Researcher: The target is a bacterial thioesterase, with this sequence: MFTQTMIAGWGDMDFNSHMRNTAYLDKSADSRMLFFAAHGFSAQEFARRRIGPVVRKDEVDYFREVNLLETIEVGLSLAGLSEDGSRFRLCNEFTRADGKPSARVISTGGWLDLAARKLIVPPEALLAAMRLLPRTDDFVALPSSV

The starting binder is an antibody Fv: VH: QVQLQESGPGLVKPSETLSLTCTVSGFSISYNVWHWVRQAPGKGLEWLGVIDYQGITLYNTPFTSRLTISVDTSKNQFSLKLSSVTAADTAVYYCARFERFAFNHWGQGTLVTVSS VL: EIVLTQSPDFQSVTPKEKVTITCRASQSVDMVLHWYQQKPDQSPKLLIKHASELESGIPSRFSGSGSGTDFTLTINSLEAEDAATYYCQQLKSTPYTFGQGTKLEIK

Modelled complex:
């Protein structure tokens, strides 16, 4: 299981001093980029290859607030994948110190060749890394985007 | 396996700055939050503060003006500086890591004595 | 700040006895309360997390219970190696705080 522990900082708060909706998306992106980097796909490596992930849809369920300077656990799992890896659904689950869920973020997307601006099949090593993620209970096989 | 090891001077003069480093091995410092805890001789445990991979810190209230925690990801280390020390700051200093919101990984601790 | 008050501060106990240590929080910490054992010149060792979850490698004679403000650590059949100081800790809200400790000695 890939998880990270993060602090909800001052920049993450809304007017009510609770972690704001967009902060969950930002932290989900951080979680995903750290996972890719741990498997040889750092931001520099993505830039060198001129490829990157693109998100077409975010679905967020909000369950419980996170207060300023609370510590949260951010998990990453696979909610969907096409056989060639060209389309994915990534799931981040946010857990509070009391073990109760704060939010669930699912992002559907694919891989872009940034120079050609075309959807692609990811490098084999990146697809292999994606397959190491635990699957959600609602995991679905996806059609290829290429 | 994760290992934490404190290092730094064991003797610090009053009014000077106490400086310690925790070296983390077997785990990337970027994936968790990192804590300092101390224990005065014969006394209980006192939480000092925490830092995350982005450098966001939170300090225990009595230490907000004197304590600095920092992270060096290239060395897989995090550090503590406590300024303007007195004899009351004599303690064993521990670095520690969360797992599922509990301190299950502790360094061995290092005694720092504040004395002229 | 959430204050944790342990009882007793000190107890001299006979091997094989059942020992109960309490921790009372000044306000609710839900289930986010942990128990540590510390032997002389050693780092604290996690025993119980989230009030009642036994940490891996900890003998089953240790158990924890409670929620909210009142928590208990139980040692069902004390062994000589259990002579140590025991601390409760809350991580519900910052600043994170520890109880003052309970020292157990063997008669």
């Amino acid at each position: 299981m890939f998880t990270q522990t993060m602090i909800a900082g001052w920049g993450d708060m809304d007017f009510n001093s609770h972690m704001r909706n967009t902060a969950y998306l930002d932290k989900s992106a951080d979680s995903r980029m750290l996972f890719f980097a741990a498997h040889g796909f750092s931001a520099q490596e993505f830039a060198r290859r001129r490829i990157g992930p693109v998100v077409r849809k975010d679905e967020v369920d909000y369950f419980r607030e996170v207060n300023l300077l609370e510590t949260i656990e951010v998990g990453l799992s696979l909610a969907g994948l096409s056989e060639d890896g060209s389309r994915f659904r990534l799931c981040n689950e946010f857990t509070r110190a009391d073990g109760k869920p704060s939010a669930r973020v699912i992002s559907t997307g694919g891989w872009l060749d940034l120079a050609a601006r075309k959807l692609i099949v990811p490098p084999e090593a990146l697809l292999a890394a994606m397959r190491l993620l635990p699957r959600t209970d609602d995991f679905v096989a996806l059609p290829s985007s290429v | 396996q994760v290992q934490l090891q404190e290092s730094g001077p064991g003797l610090v003069k009053p009014s000077e700055t106490l400086s310690l480093t925790c070296t983390v091995s077997g785990f990337s410092i970027s994936y968790n939050v990192w804590h300092w805890v101390r224990q005065a001789p014969g006394k209980g445990l006192e939480w000092l503060g925490v830092i995350d991979y982005q450098g966001i810190t939170l300090y225990n209230t009595p230490f907000t003006s004197r304590l600095t925690i920092s992270v060096d990801t290239s060395k897989n280390q995090f550090s503590l500086k406590l300024s303007s020390v007195t004899a009351a700051d004599t303690a064993v200093y521990y670095c520690a890591r969360f797992e599922r919101f509990a301190f299950n990984h502790w360094g061995q601790g290092t005694l720092v004595t504040v004395s002229s | 700040e959430i204050v944790l008050t342990q009882s007793p501060d000190f107890q001299s106990v006979t091997p094989k006895e059942k020992v109960t240590i309490t921790c009372r929080a000044s306000q609710s910490v839900d289930m986010v309360l942990h128990w540590y054992q510390q032997k002389p010149d050693q780092s604290p060792k996690l025993l119980i997390k989230h009030a009642s979850e036994l940490e891996s490698g900890i003998p089953s004679r240790f158990s924890g219970s409670g929620s909210g403000t009142d928590f208990t650590l139980t040692i069902n059949s004390l062994e000589a190696e259990d002579a140590a100081t025991y601390y409760c800790q809350q991580l519900k809200s910052t600043p994170y705080t520890f109880g003052q400790g309970t020292k157990l000695e063997i008669k």

Where do they meet?

Modeller: The site centres on the target's strand from Phe2 to Ile7, together with strand residues Leu69, Thr71, Glu73, Thr95 and Arg96. It also includes the loop from Ala97 to Gly99 and helical residues Lys27, Asp30 and Leu34. Antibody residues carry H: or L: for the heavy or light chain, each numbered sequentially, while target residues have no prefix. Every structure and outcome here is computed, not measured.

Researcher: With the starting antibody as the reference, what does H:Phe101→Leu do?

Modeller: The phenylalanine, in CDR-H3, lies against Thr71, Ile72, Glu73, Arg96 and Ala97. Predicted affinity is lower with leucine. The mutant cannot be placed reliably, but a smaller, branched side chain probably covers this broad patch less well than a ring.

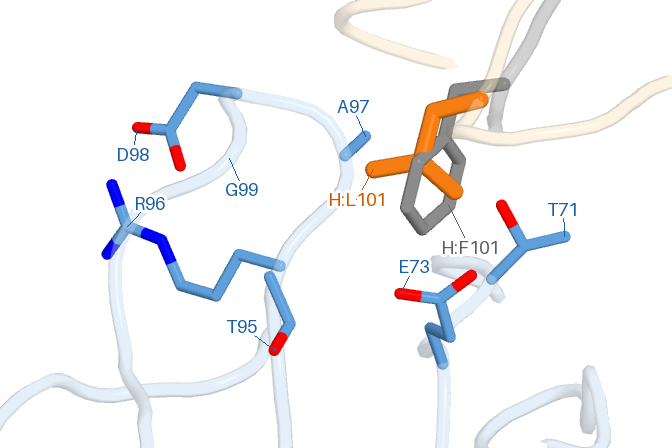
H:Phe101→Leu near Thr71, Glu73 and Ala97, with the old side chain gray, the new one orange and target residues blue. Each close-up shows one of several predicted models, with close polar atoms joined by dashes; only those that persist from model to model count as bonds in the text.

Researcher: What about L:Val32→Trp?

Modeller: This CDR-L1 valine touches Ala97 and Asp98. The swap is predicted to impair binding. No dependable structure emerges, though the bulky indole may crowd the target's loop.

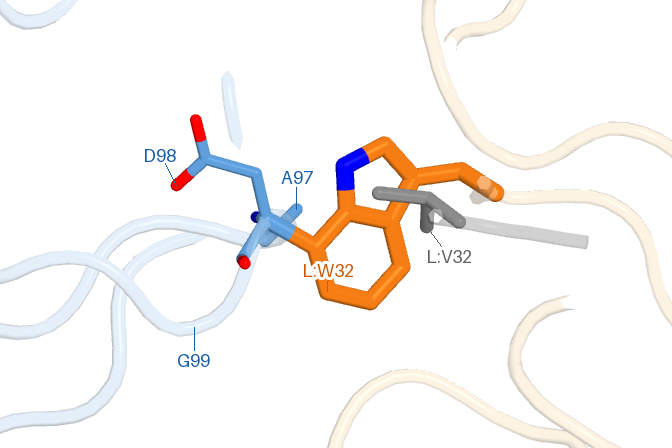
L:Val32→Trp beside Ala97, Asp98 and Gly99.

Researcher: And H:Tyr31→His?

Modeller: In CDR-H1, the tyrosine rests on Phe2 and Gln4, while its backbone hydrogen-bonds to that of Thr5. The mutant is predicted to bind worse. Its contacts are uncertain, but a smaller, more polar ring could be a poorer partner for Phe2.

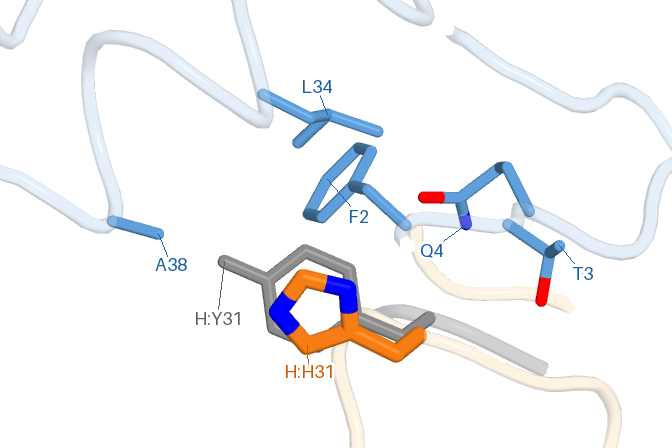
H:Tyr31→His with Phe2, Gln4 and Leu34.

Researcher: How does H:Phe101→His fare?

Modeller: This replaces the same ring that spans the patch around Thr71 and Ala97. The modelled interface deteriorates, leaving no trustworthy placement. Taken with leucine, this suggests that the position needs both size and nonpolar character, and that aromaticity alone is insufficient.

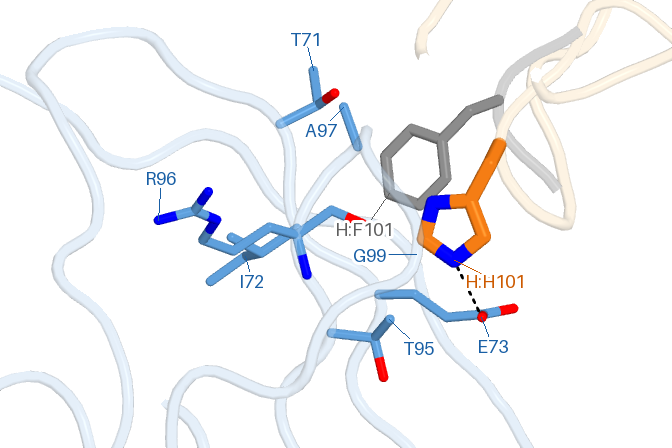
H:Phe101→His among Thr71, Ile72, Glu73, Arg96 and Ala97.

Researcher: What happens next door, with H:Arg100→Tyr?

Modeller: The arginine only grazes Glu73. Tyrosine is predicted to diminish binding, and the mutant's position on the target is unresolved. Losing a positive charge near the glutamate might matter, but so slight a contact does not settle the cause.

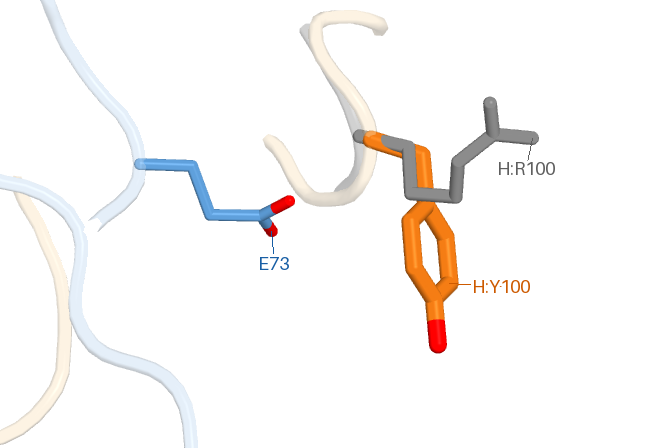
H:Arg100→Tyr near Glu73.

Researcher: What does H:Ile56→Phe do in CDR-H2?

Modeller: The isoleucine sits against Ile7 and Gly9. With phenylalanine, predicted affinity is lower. There is no reliable geometry to inspect, but as both residues are hydrophobic, the ring's size or shape is a plausible cause.

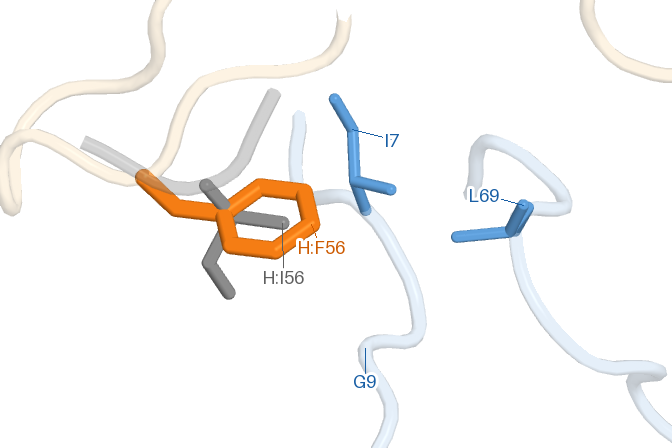
H:Ile56→Phe with Ile7, Gly9 and Leu69.

Researcher: And H:Ser30→Thr?

Modeller: This CDR-H1 serine brushes Gln4 and Leu34. Predicted affinity is about the same, so the reference keeps serine. The threonine's backbone hydrogen-bonds to Gln4, while H:Val33 loses its contact with Met6 and H:Phe101 its contact with Glu73. These small changes may cancel.

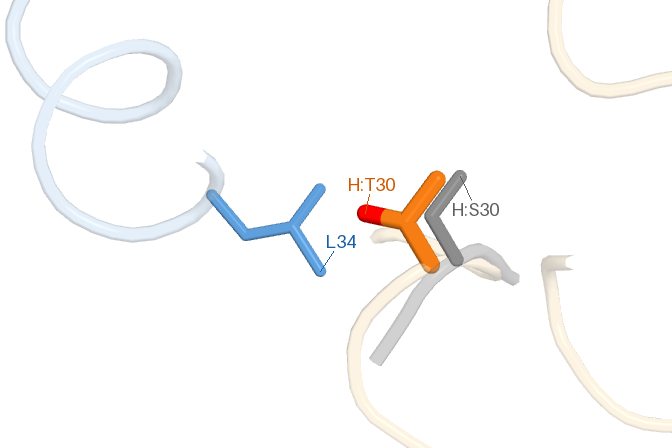
H:Ser30→Thr beside Leu34.

Researcher: What comes of H:Val33→Trp?

Modeller: The valine, also in CDR-H1, nestles against Thr5, Met6 and Ile7. This mutant is predicted to bind far worse and has no convincing placement. Valine already lies close to the strand, so there is probably no room for tryptophan.

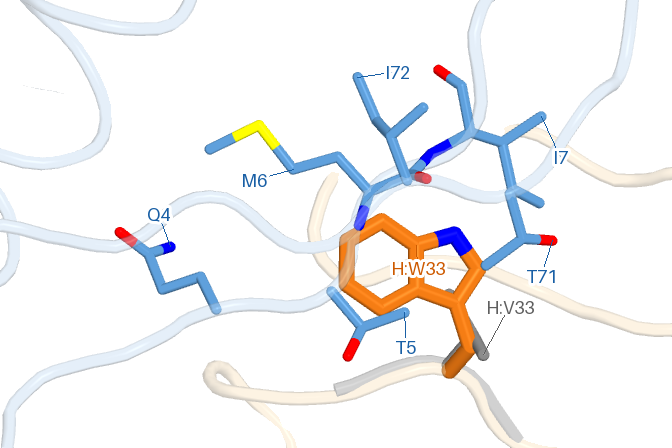
H:Val33→Trp laid onto the reference's pose, with Thr5, Met6, Ile7 and Thr71.

Researcher: How about H:Phe98→Tyr?

Modeller: This CDR-H3 ring contacts Thr5 and Thr71. The modelled interface improves greatly, and the mutant becomes the reference. Tyrosine keeps both partners. Elsewhere, H:Asp52 gains a hydrogen bond to the Ile7 backbone, and H:Phe101 trades Thr71, Ile72 and Arg96 for Thr95 and Gly99. No hydrogen bond appears for the added hydroxyl, so the benefit may come from the surrounding loops settling differently.

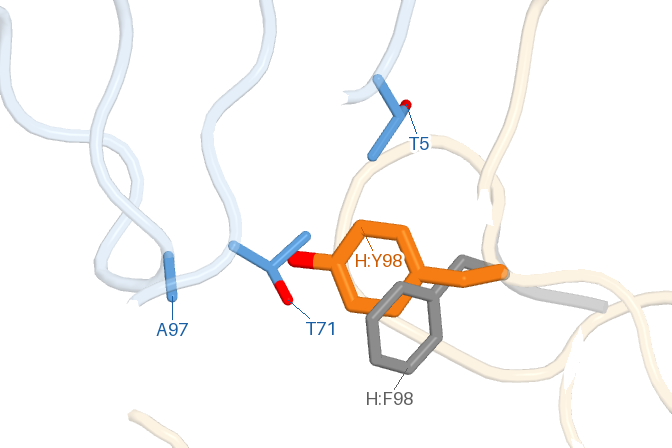
H:Phe98→Tyr with Thr5, Thr71 and Ala97.

Researcher: What does H:Tyr98→Leu do from there?

Modeller: It removes the ring lying on Thr5 and Thr71. Predicted binding is essentially unchanged, and tyrosine stays. Leucine hardly reaches either threonine. H:Phe101 regains Thr71, Ile72 and Arg96 but leaves Gly99, and the hydrogen bonds from H:Asn32 to Thr5 and H:Asp52 to Ile7 disappear. Neither the hydroxyl nor that rearrangement seems essential, then, and the contacts do not explain why phenylalanine trails both residues.

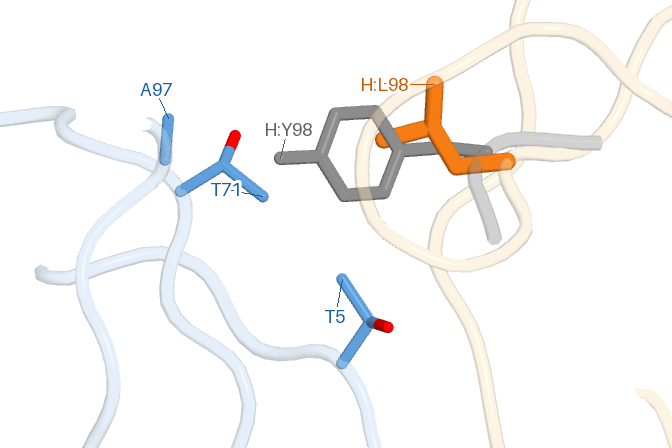
H:Tyr98→Leu with Thr5, Thr71 and Ala97.

Researcher: What about L:Tyr96→Arg in CDR-L3?

Modeller: In the current reference, this tyrosine lightly touches Leu69 and Thr71. The swap is predicted to impair binding, even though arginine hydrogen-bonds to Thr71. That bond may not repay the cost of putting a flexible, charged side chain near the nonpolar Leu69.

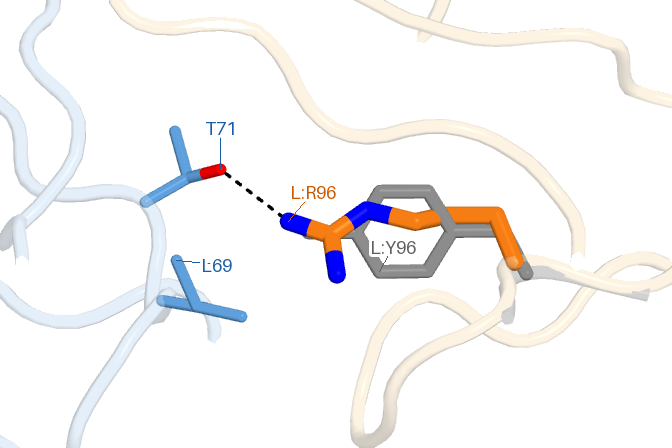
L:Tyr96→Arg near Leu69 and Thr71.

Researcher: And L:Leu91→Thr, in the same loop?

Modeller: The leucine makes only glancing contact with Ala97. Predicted affinity is much lower, and the complex cannot be modelled with confidence. Target contacts do not account for so large an effect. Perhaps leucine supports the neighbouring antibody loops in a way the smaller, polar threonine cannot.

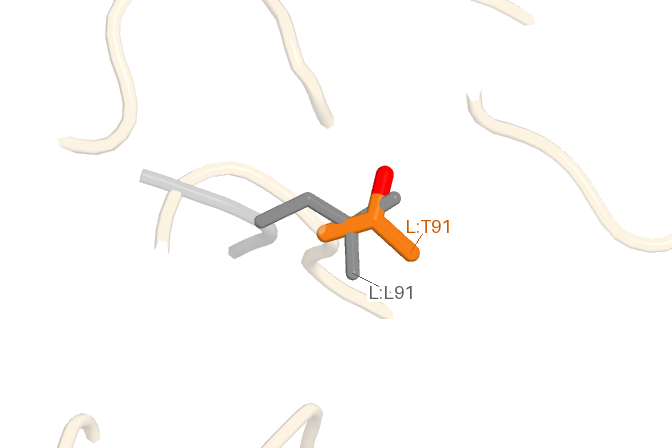
L:Leu91→Thr, with no target residue close enough to be drawn.

Researcher: How does H:Tyr31→Leu compare?

Modeller: The tyrosine now lies against Phe2 and Leu34, with its backbone still paired to Thr5. The modelled interface holds about level, so the reference is unchanged. Leucine keeps Phe2 and the backbone bond, H:Tyr53 picks up Leu34, and H:Asp52 loses its bond to Ile7. An aliphatic surface apparently serves Phe2 about as well as tyrosine's ring.

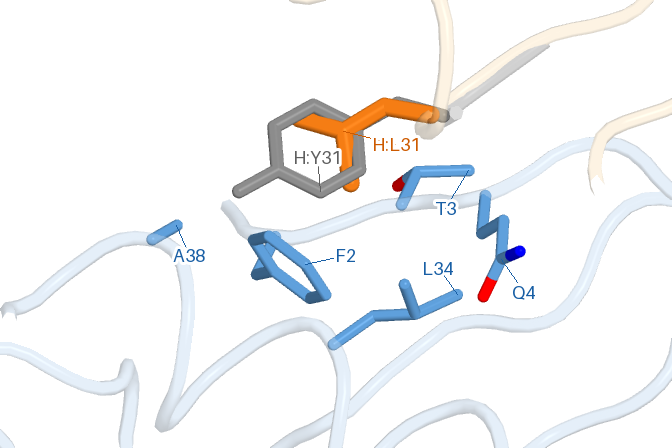
H:Tyr31→Leu beside Phe2, Gln4 and Leu34.

Researcher: What is the effect of H:Asn32→Ala?

Modeller: This CDR-H1 asparagine hydrogen-bonds to Thr5. Alanine is predicted to improve binding and joins H:Tyr98 in the reference. It scarcely touches Thr5, but H:Tyr53 now contacts Gln4, and H:Gln54 hydrogen-bonds to Lys27. The smaller residue may let CDR-H2 settle against the target. An interface hydrogen bond can also be worth little, since both partners give up water to form it.

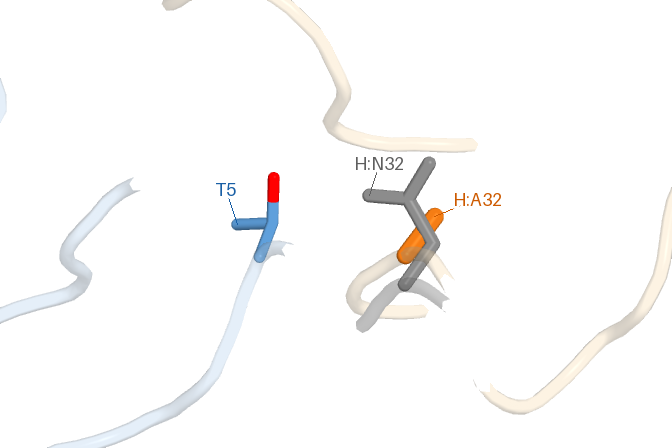
H:Asn32→Ala next to Thr5.

Researcher: And H:Tyr31→Arg on that background?

Modeller: The tyrosine still has Phe2, Leu34 and the backbone bond to Thr5. Predicted affinity is higher with arginine, and this mutant becomes the reference. Arginine retains all those contacts and adds a hydrogen bond to the Thr3 backbone, although H:Glu99 now sits near the like-charged Glu73. Its long stem probably supplies the nonpolar surface that tyrosine and leucine offer more readily than histidine, while the extra bond may provide the gain.

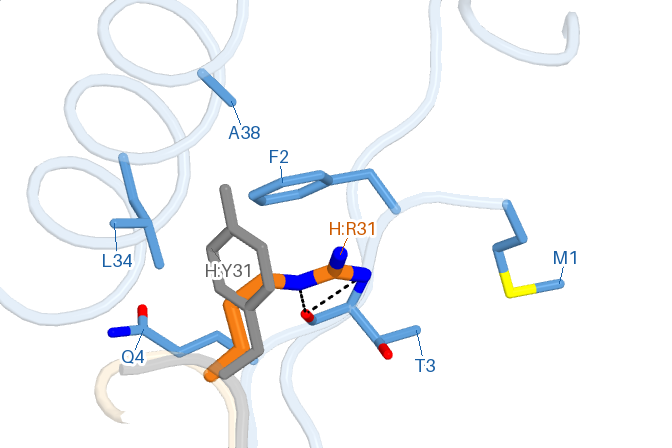
H:Tyr31→Arg with Phe2, Thr3 and Leu34.

Researcher: What does H:Val50→Asp do?

Modeller: This CDR-H2 valine rests on Ile7. The modelled interface deteriorates sharply. The antibody adopts a different pose, in which aspartate forms a salt bridge with Arg64. Burying a charge against Ile7 is probably costly enough to disfavor the original arrangement.

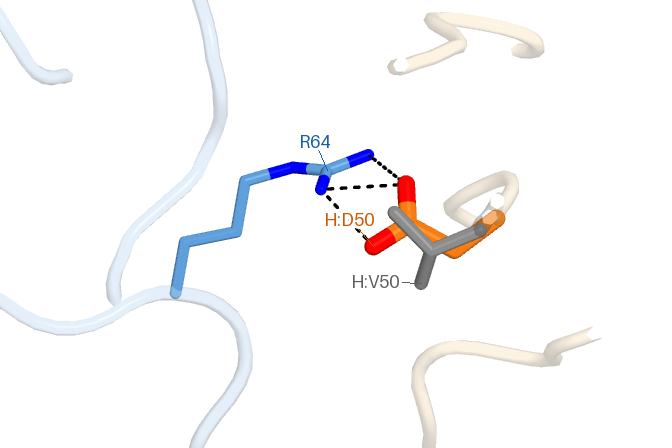
H:Val50→Asp with Arg64, the reference laid onto the mutant's pose.

Researcher: And H:Val50→Glu?

Modeller: Again the swap replaces the valine touching Ile7. It is predicted to diminish binding greatly. Glutamate also pairs with Arg64 in an altered pose, so the likely trouble is the charge, whatever the side chain's length. A new salt bridge need not make up for a displaced interface.

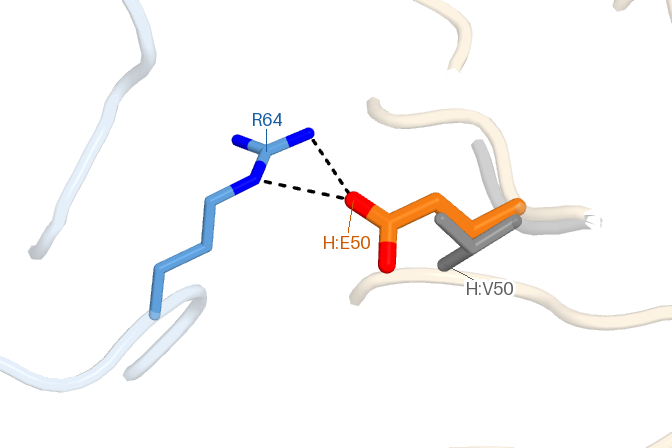
H:Val50→Glu with Arg64, the reference laid onto the mutant's pose.

Researcher: Which design comes out best overall?

Modeller: The one carrying H:Tyr31→Arg + H:Asn32→Ala + H:Phe98→Tyr. It is predicted to bind far better than the starting antibody, and its interface is modelled with confidence. Its sequence is: VH: QVQLQESGPGLVKPSETLSLTCTVSGFSISRAVWHWVRQAPGKGLEWLGVIDYQGITLYNTPFTSRLTISVDTSKNQFSLKLSSVTAADTAVYYCARYERFAFNHWGQGTLVTVSS VL: EIVLTQSPDFQSVTPKEKVTITCRASQSVDMVLHWYQQKPDQSPKLLIKHASELESGIPSRFSGSGSGTDFTLTINSLEAEDAATYYCQQLKSTPYTFGQGTKLEIK

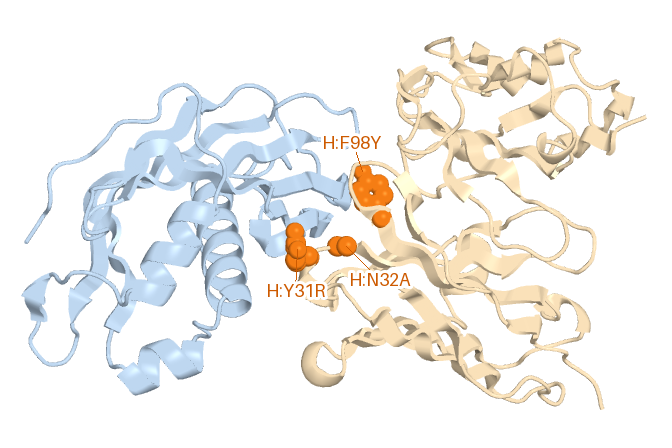
The whole final complex, with the target pale blue, the binder pale orange and the side chains that differ from the start as orange spheres.

Researcher: So what does this target want from a binder?

Modeller: The predictions favor a close fit along its Phe2 to Ile7 strand. At H:31 they prefer arginine, which combines nonpolar contact with Phe2 and Leu34 with hydrogen bonds to the target's backbone. Beside it, they favor a small alanine at H:32 and a compact valine at H:33. Ile7 is covered by the hydrophobic H:Val50 and H:Ile56, and its backbone bonds to H:Asp52 and H:Gln54, though no swap tests those last two.

Across the rest of the site, tyrosine or leucine suits H:98, near Thr5 and Thr71, while phenylalanine at H:101 is preferred to leucine or histidine. The predictions also favor keeping H:Arg100, L:Leu91 and L:Tyr96, despite their slight contact with the target. They argue against larger aromatic residues at H:33, H:56 and L:32, histidine at H:31, and an acidic side chain at H:50, facing Ile7.